User: The target is the regulatory protein RecX from Sphingobacteriaceae, possibly just one domain of it, and the binder is a nanobody.

Target sequence: MENSEKKTVKYDKKTALFKVEHYCAYQERAQQEVRNKLYEWGLRPDEVEENISELITTNYLNEERFAQAYVSGKFNIKKWGKIKIKQALKIKKVPEKMILKALNTIDYDDYLKAILVSAEKKSNLIKENDPYKRRNKLITHLMTKGFENNLIMEVLKDNDLY

Starting nanobody: QVQLVETGGGLVQAGGSLRLSCAASGSISMKGFVGWFRQAPGKEREFVATISWKRGYTYYADSVKGRFTISRDNGKNMVYLQMHSLKPEDTAIYYCAAIQGYDPDNAEKYDYWGQGTQVTVSS

Co-folded model of the target and the binder:
């Protein structure tokens, strides 16, 4: 019987371009994510960068568009705060100026409402009776979701959630 | 259970048009690709067209480029194949299929298949 090996598929440059177009069509991709996929398929560095250049030219790949979709999805669906979204985009090697531009598309009032909604939902689940301990659990939860401490404190104060 | 149901097949004169519809029922995940394959008598099943559910990218077999248009309606869980300038060689059973991977032109990778609808193009 043949040895059990990992199923790593290798492609030449032209085949890899065709396959990676589908990879990008599936969902928006970070440029580094595409680079890693092409390396996984066995392309040399020059071939990888040539394919990335072609994907950008044909608009399969756009890092600003990726950053915007990521911010929108994480904020509106996963209810993440900007700190957590920024950290995740840095790990994906998105340039900081693109990260900041994408984060700035979140409406400020919508952002504060998201903090409030998250706080209200968590408050209903806290079984602690001590008001000080309840507030600390609430703040910790919201900070874990990536919301800024100063905005958390402002929203809690303004809505009598302490 | 996921089901795909094709409608819109029939008999048409060469040069005519038909529109096929594919309704998804059950808990189909709205990701990956949904597309069309066809099988003529005595031939192997061949790729026709596919569309990526999220981004709406379309891909066509060379034999149908410029004549067929695939589209989707996410709100209704529908995929459509608009066929124009039909030729006798387009005669086949047309199957709707769905894949949650990113090999949308490979029939072997498709997870879900409809029962098929007959398209017959007379000369």
């Amino acid at each position: 019987m043949e040895n059990s090996e990992k199923k790593t598929v290798k492609y030449d440059k032209k085949t890899a371009l065709f396959k990676v177009e589908h990879y990008c069509a599936y969902q928006e991709r970070a440029q580094q994510e595409v680079r890693n996929k092409l390396y996984e398929w066995g392309l040399r560095p020059d071939e990888v960068e040539e394919n990335i250049s072609e994907l950008i030219t044909t608009n399969y790949l756009n890092e600003e568009r990726f950053a915007q979709a990521y911010v929108s999805g994480k904020f509106n669906i996963k209810k993440w705060g900007k700190i957590k979204i920024k950290q995740a985009l840095k790990i994906k090697k998105v340039p900081e100026k693109m990260i900041l531009k994408a984060l700035n598309t979140i409406d400020y009032d919508d952002y504060l409402k998201a903090i409030l909604v998250s706080a209200e939902k968590k408050s209903n689940l806290i079984k602690e009776n001590d008001p000080y301990k309840r507030r600390n659990k609430l703040i910790t939860h919201l900070m874990t979701k990536g919301f800024e401490n100063n905005l958390i404190m402002e929203v809690l104060k303004d809505n009598d959630l302490y | 259970q996921v089901q795909l149901v094709e409608t819109g097949g029939g008999l048409v004169q060469a040069g005519g048009s038909l529109r096929l519809s594919c309704a998804a029922s059950g808990s189909i995940s709205m990701k990956g690709f949904v597309g069309w394959f066809r099988q003529a008598p005595g031939k192997e099943r061949e790729f026709v067209a596919t569309i990526s559910w999220k981004r709406g990218y379309t891909y066509y077999a060379d034999s149908v480029k410029g004549r067929f248009t695939i589209s989707r309606d996410n709100g209704k869980n529908m995929v459509y194949l608009q066929m124009h300038s039909l030729k006798p060689e387009d005669t086949a059973i047309y199957y709707c299929a769905a894949i949650q991977g990113y090999d949308p032109d490979n029939a072997e990778k498709y997870d879900y298949w409809g029962q098929g609808t007959q398209v017959t193009v007379s000369s």

What does the site look like?

Model: It combines helical target residues, including His22, Tyr23, Ala25 and Tyr26, with loop residues such as Glu28 and Tyr60. Numbering runs sequentially along each chain and follows no antibody scheme. None of these binders has been made or tested, so structures and outcomes alike are predictions.

User: True or false: in the first trial, F33Y+Y59H outperforms the starting design.

Model: False, it is predicted to bind far worse. The binder's Phe33, in CDR1, rests against target His22, Ala25 and Tyr26. Its Tyr59, in CDR2, touches target His22 and Ala25 and hydrogen-bonds to Tyr60. The variant has no reliable pose, and the blame cannot be divided between the replacements.

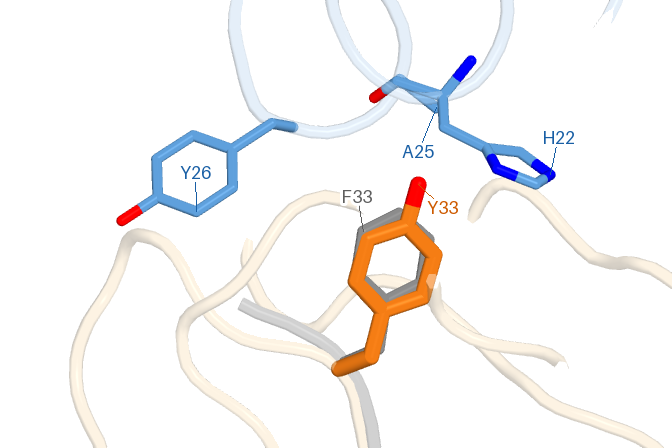
F33Y is laid onto the earlier pose, with the old side chain gray, the new one orange, and target His22, Ala25 and Tyr26 blue. Only one of the repeated predictions is pictured each time, with dashes for its possible hydrogen bonds; the description keeps to bonds found in a majority of the models.

User: How does R55Y change affinity?

Model: It lowers predicted affinity. Arg55 in CDR2 hydrogen-bonds to the target backbone at Cys24 and Tyr60 and forms a salt bridge with Glu28, despite the like charge of target Arg65 nearby. The variant cannot be placed confidently, but a neutral tyrosine presumably cannot reproduce that network.

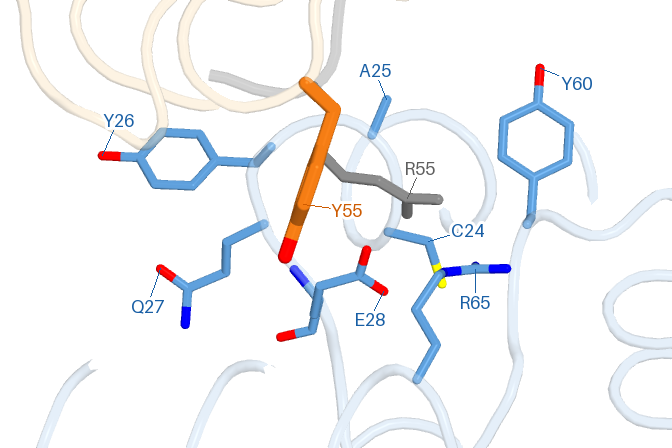
R55Y is overlaid on the earlier pose near target Cys24, Glu28, Tyr60 and Arg65.

User: Would F33V bind less well than the best design so far?

Model: Yes, it is expected to bind far less well than the start. No dependable pose emerges, but valine is probably too short to span target His22, Ala25 and Tyr26 as the phenyl ring does.

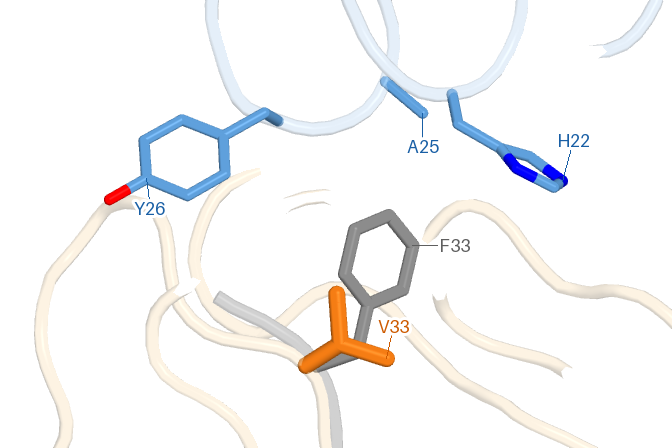
F33V is set on the earlier pose beside target His22, Ala25 and Tyr26.

User: Does P104I tend to improve or spoil binding?

Model: It improves predicted binding and is carried forward. At this CDR3 position, proline and isoleucine both lie against target His22. Isoleucine may fit better or free the backbone, but the contacts do not explain the gain. The binder even loses Gln100's backbone hydrogen bond to target Tyr26 and Tyr102's packing against that residue.

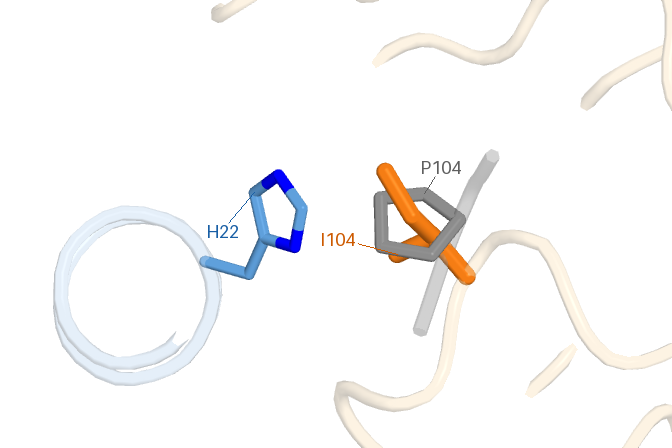
P104I is shown beside target His22.

User: What does R55M do to affinity?

Model: It sharply reduces computed affinity relative to the P104I design, and leaves no trustworthy pose. Methionine is long and flexible, but cannot supply arginine's salt bridge to target Glu28 or its hydrogen bonds to the target backbone. Together with R55Y, this suggests that the charged tip matters.

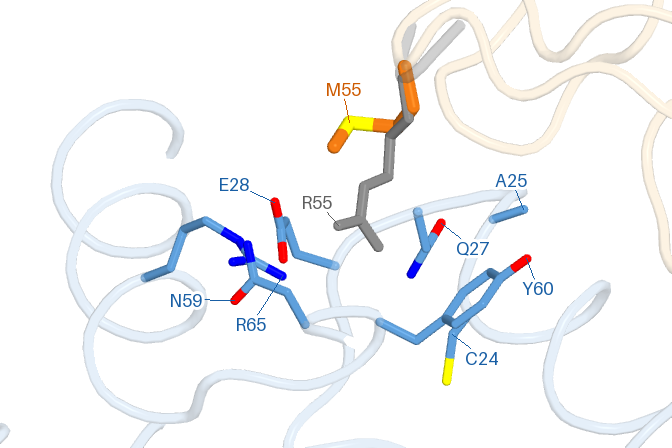
R55M is laid onto the earlier pose near target Cys24, Glu28, Tyr60 and Arg65.

User: Suppose F33L goes in. What happens to binding?

Model: Predicted binding decreases greatly. In the best design so far, Phe33 sits against target Ala25 and Tyr26. Leucine's contacts are uncertain, but it is also hydrophobic, so the ring's size or flatness seems important.

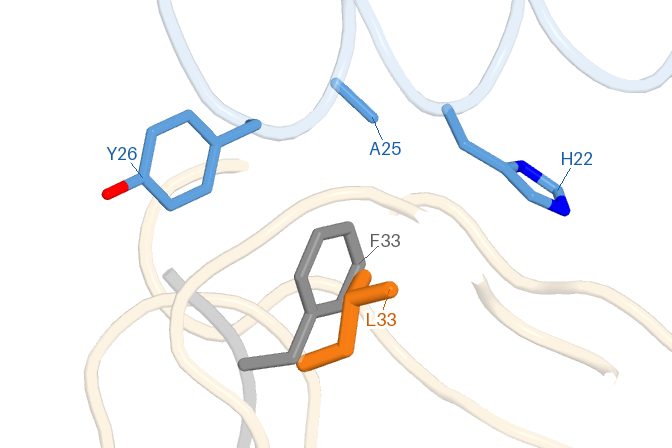
F33L appears with target His22, Ala25 and Tyr26.

User: True or false: Y57L+Y59L would outperform the best design so far.

Model: False, it is predicted to fall far short, with no reliable pose. Both CDR2 tyrosines touch target Ala25. Binder Tyr57 also leans on target Tyr60, while binder Tyr59 hydrogen-bonds to it and touches target His22. Leucines offer neither rings nor hydroxyls, though this trial alone cannot show which loss matters.

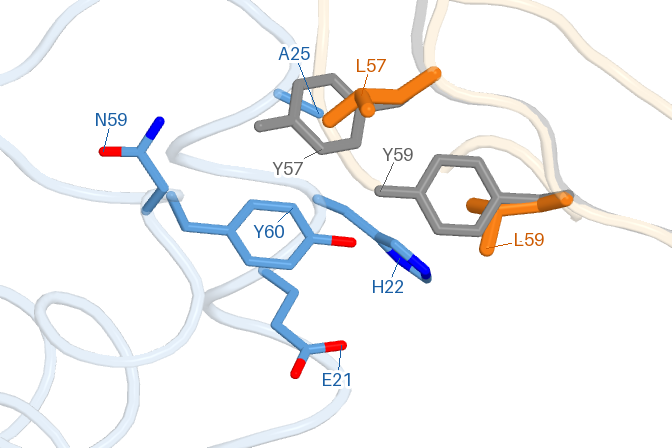
Y57L+Y59L is overlaid on the earlier pose near target His22, Ala25, Asn59 and Tyr60.

User: How does Q100D change affinity?

Model: It raises modelled affinity and joins P104I in the best design so far. Gln100 in CDR3 only grazes target Tyr26, whereas Asp100 hydrogen-bonds to it. A carboxylate is a good acceptor for a tyrosine hydroxyl, which plausibly outweighs the packing lost between binder Lys31 and that same tyrosine.

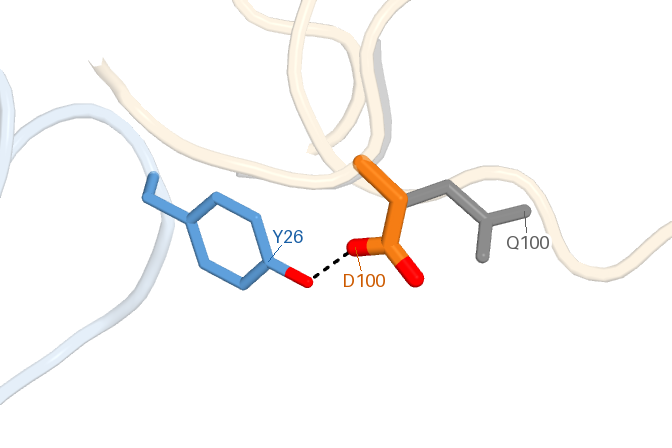
Q100D is shown beside target Tyr26.

User: Would F33I bind less well than that design?

Model: Yes, far less well in the prediction, and its placement is uncertain. Like valine and leucine, isoleucine is branched and aliphatic, and apparently cannot stand in for a flat ring against target Ala25 and Tyr26.

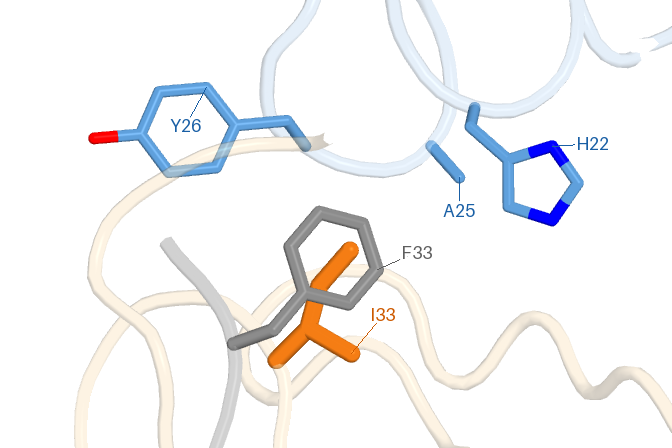
F33I appears with target His22, Ala25 and Tyr26.

User: Does K31I+Y102F tend to improve or spoil binding?

Model: It improves computed binding, and both replacements are kept. CDR1 position 31 just brushes target Tyr26 before and after. In CDR3, Phe102 keeps the tyrosine's contacts with target His22 and Tyr23, gives up a hydrogen bond to Lys37 and gains packing against Trp41. Binder Phe33 also regains contact with target His22. A less polar ring may suit this aromatic patch, but neither replacement is tried alone.

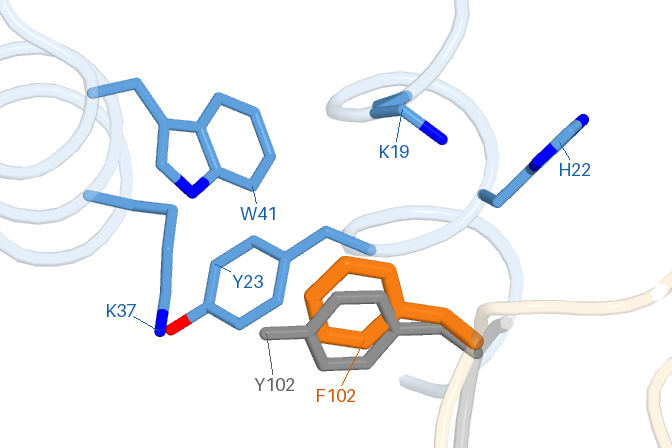
Y102F is shown among target Lys19, His22, Tyr23, Lys37 and Trp41.

User: What does G56D+Y57K do to affinity?

Model: It reduces predicted affinity. CDR2 position 56 has no steady target contact either way. Lys57 lies against target Ala25 and Tyr60 as the tyrosine does, and binder Arg55 gains a hydrogen bond to the backbone of target Asn59. These contacts do not explain the decline, which might reflect the new charges or the loss of glycine's flexibility.

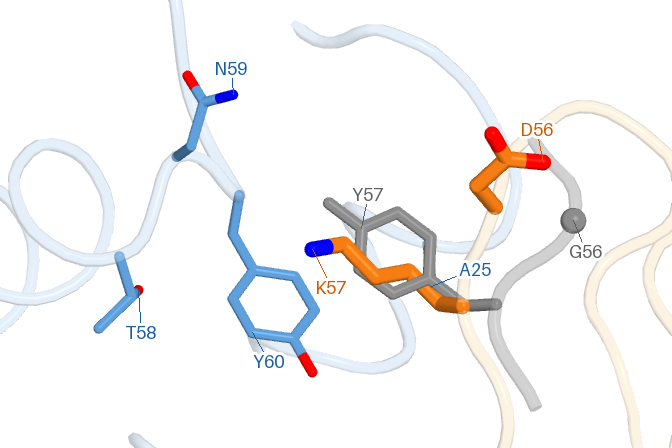
G56D+Y57K appears near target Ala25, Thr58, Asn59 and Tyr60.

User: If S52P is introduced, what happens to binding?

Model: Modelled binding decreases steeply, and no convincing pose remains. Ser52 in CDR2 nestles against target Ala25 and hydrogen-bonds to its backbone. Proline cannot donate that bond and may also distort the loop.

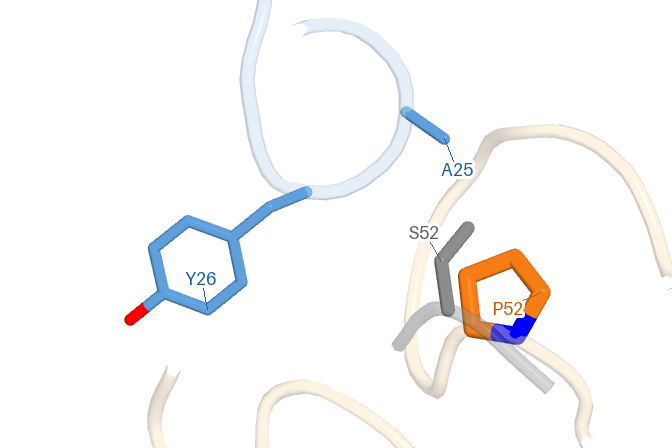
S52P is set on the earlier pose beside target Ala25 and Tyr26.

User: True or false: Y57L alone would outperform the best design so far.

Model: False, the two are predicted to roughly tie, so Tyr57 stays. Leucine keeps the packing against target Ala25 and Tyr60, although binder Phe33 loses contact with target His22. This points to Y59L as the likelier problem in the earlier pair, though the rest of the design differs between these trials.

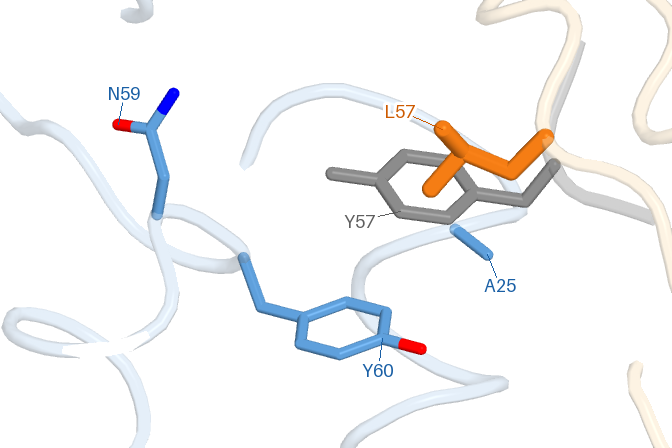
Y57L is shown with target Ala25, Asn59 and Tyr60.

User: How does G32F change affinity?

Model: It greatly lowers expected affinity. Gly32 in CDR1 makes only glancing contact with target Tyr26, and the variant cannot be placed reliably. A bulky ring may not fit there, or the loop may need glycine to position the neighbouring Phe33.

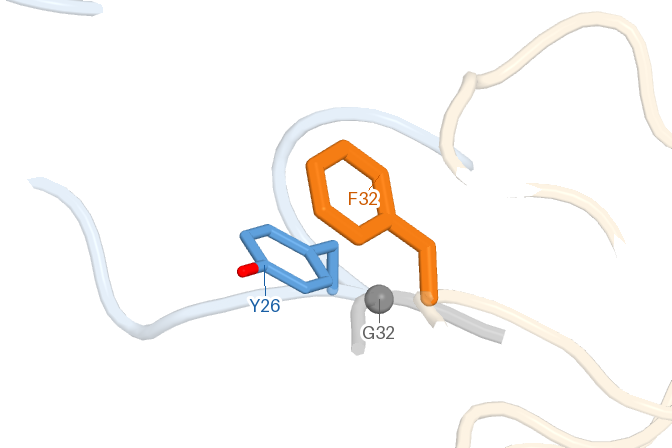
G32F appears beside target Tyr26.

User: Would M30L bind less well than the best design so far?

Model: No, it is predicted to bind about as well, and is not carried forward. Met30 in CDR1 scarcely reaches target Tyr26 and leucine makes no steady contact, so this position seems peripheral.

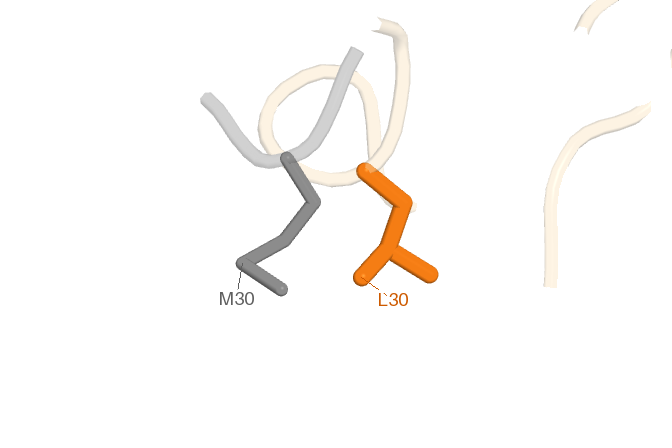
M30L is shown with no target residue close enough to draw.

User: Which design ranks highest overall?

Model: The one carrying K31I+Q100D+Y102F+P104I. It is predicted to bind far better than the start, with moderate confidence in its modelled interface.

Final sequence: QVQLVETGGGLVQAGGSLRLSCAASGSISMIGFVGWFRQAPGKEREFVATISWKRGYTYYADSVKGRFTISRDNGKNMVYLQMHSLKPEDTAIYYCAAIDGFDIDNAEKYDYWGQGTQVTVSS

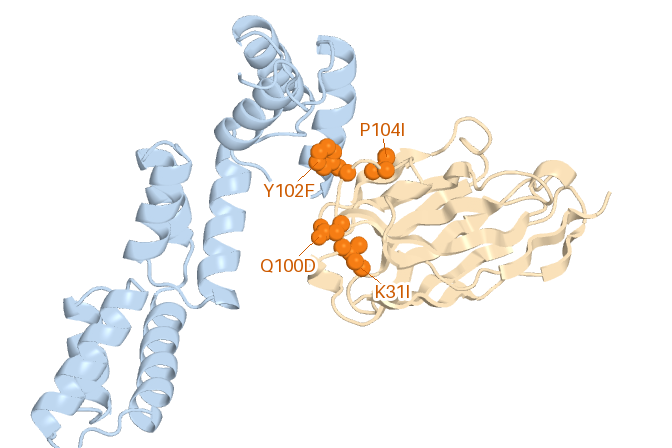
The final complex shows the target in pale blue, the binder in pale orange and the side chains that differ from the start as orange spheres.

User: What does this target want from a binder?

Model: The predictions favor a phenyl ring at binder position 33, over target His22, Ala25 and Tyr26, with a small glycine at 32. In CDR2, they favor Ser52 bonding to the backbone of target Ala25, Arg55 engaging the target backbone and Glu28, and probably Tyr59 bonding to target Tyr60. Binder position 57 accepts either tyrosine or leucine for packing.

In CDR3, they favor aspartate at 100 as an acceptor for target Tyr26, and hydrophobic isoleucine at 104 against target His22. Phenylalanine at 102 appears to suit target His22, Tyr23 and Trp41, though its support comes only together with K31I.

They disfavor branched aliphatic residues at binder position 33, uncharged replacements at 55, proline at 52 and bulk at 32, as well as the pairs F33Y+Y59H, Y57L+Y59L and G56D+Y57K.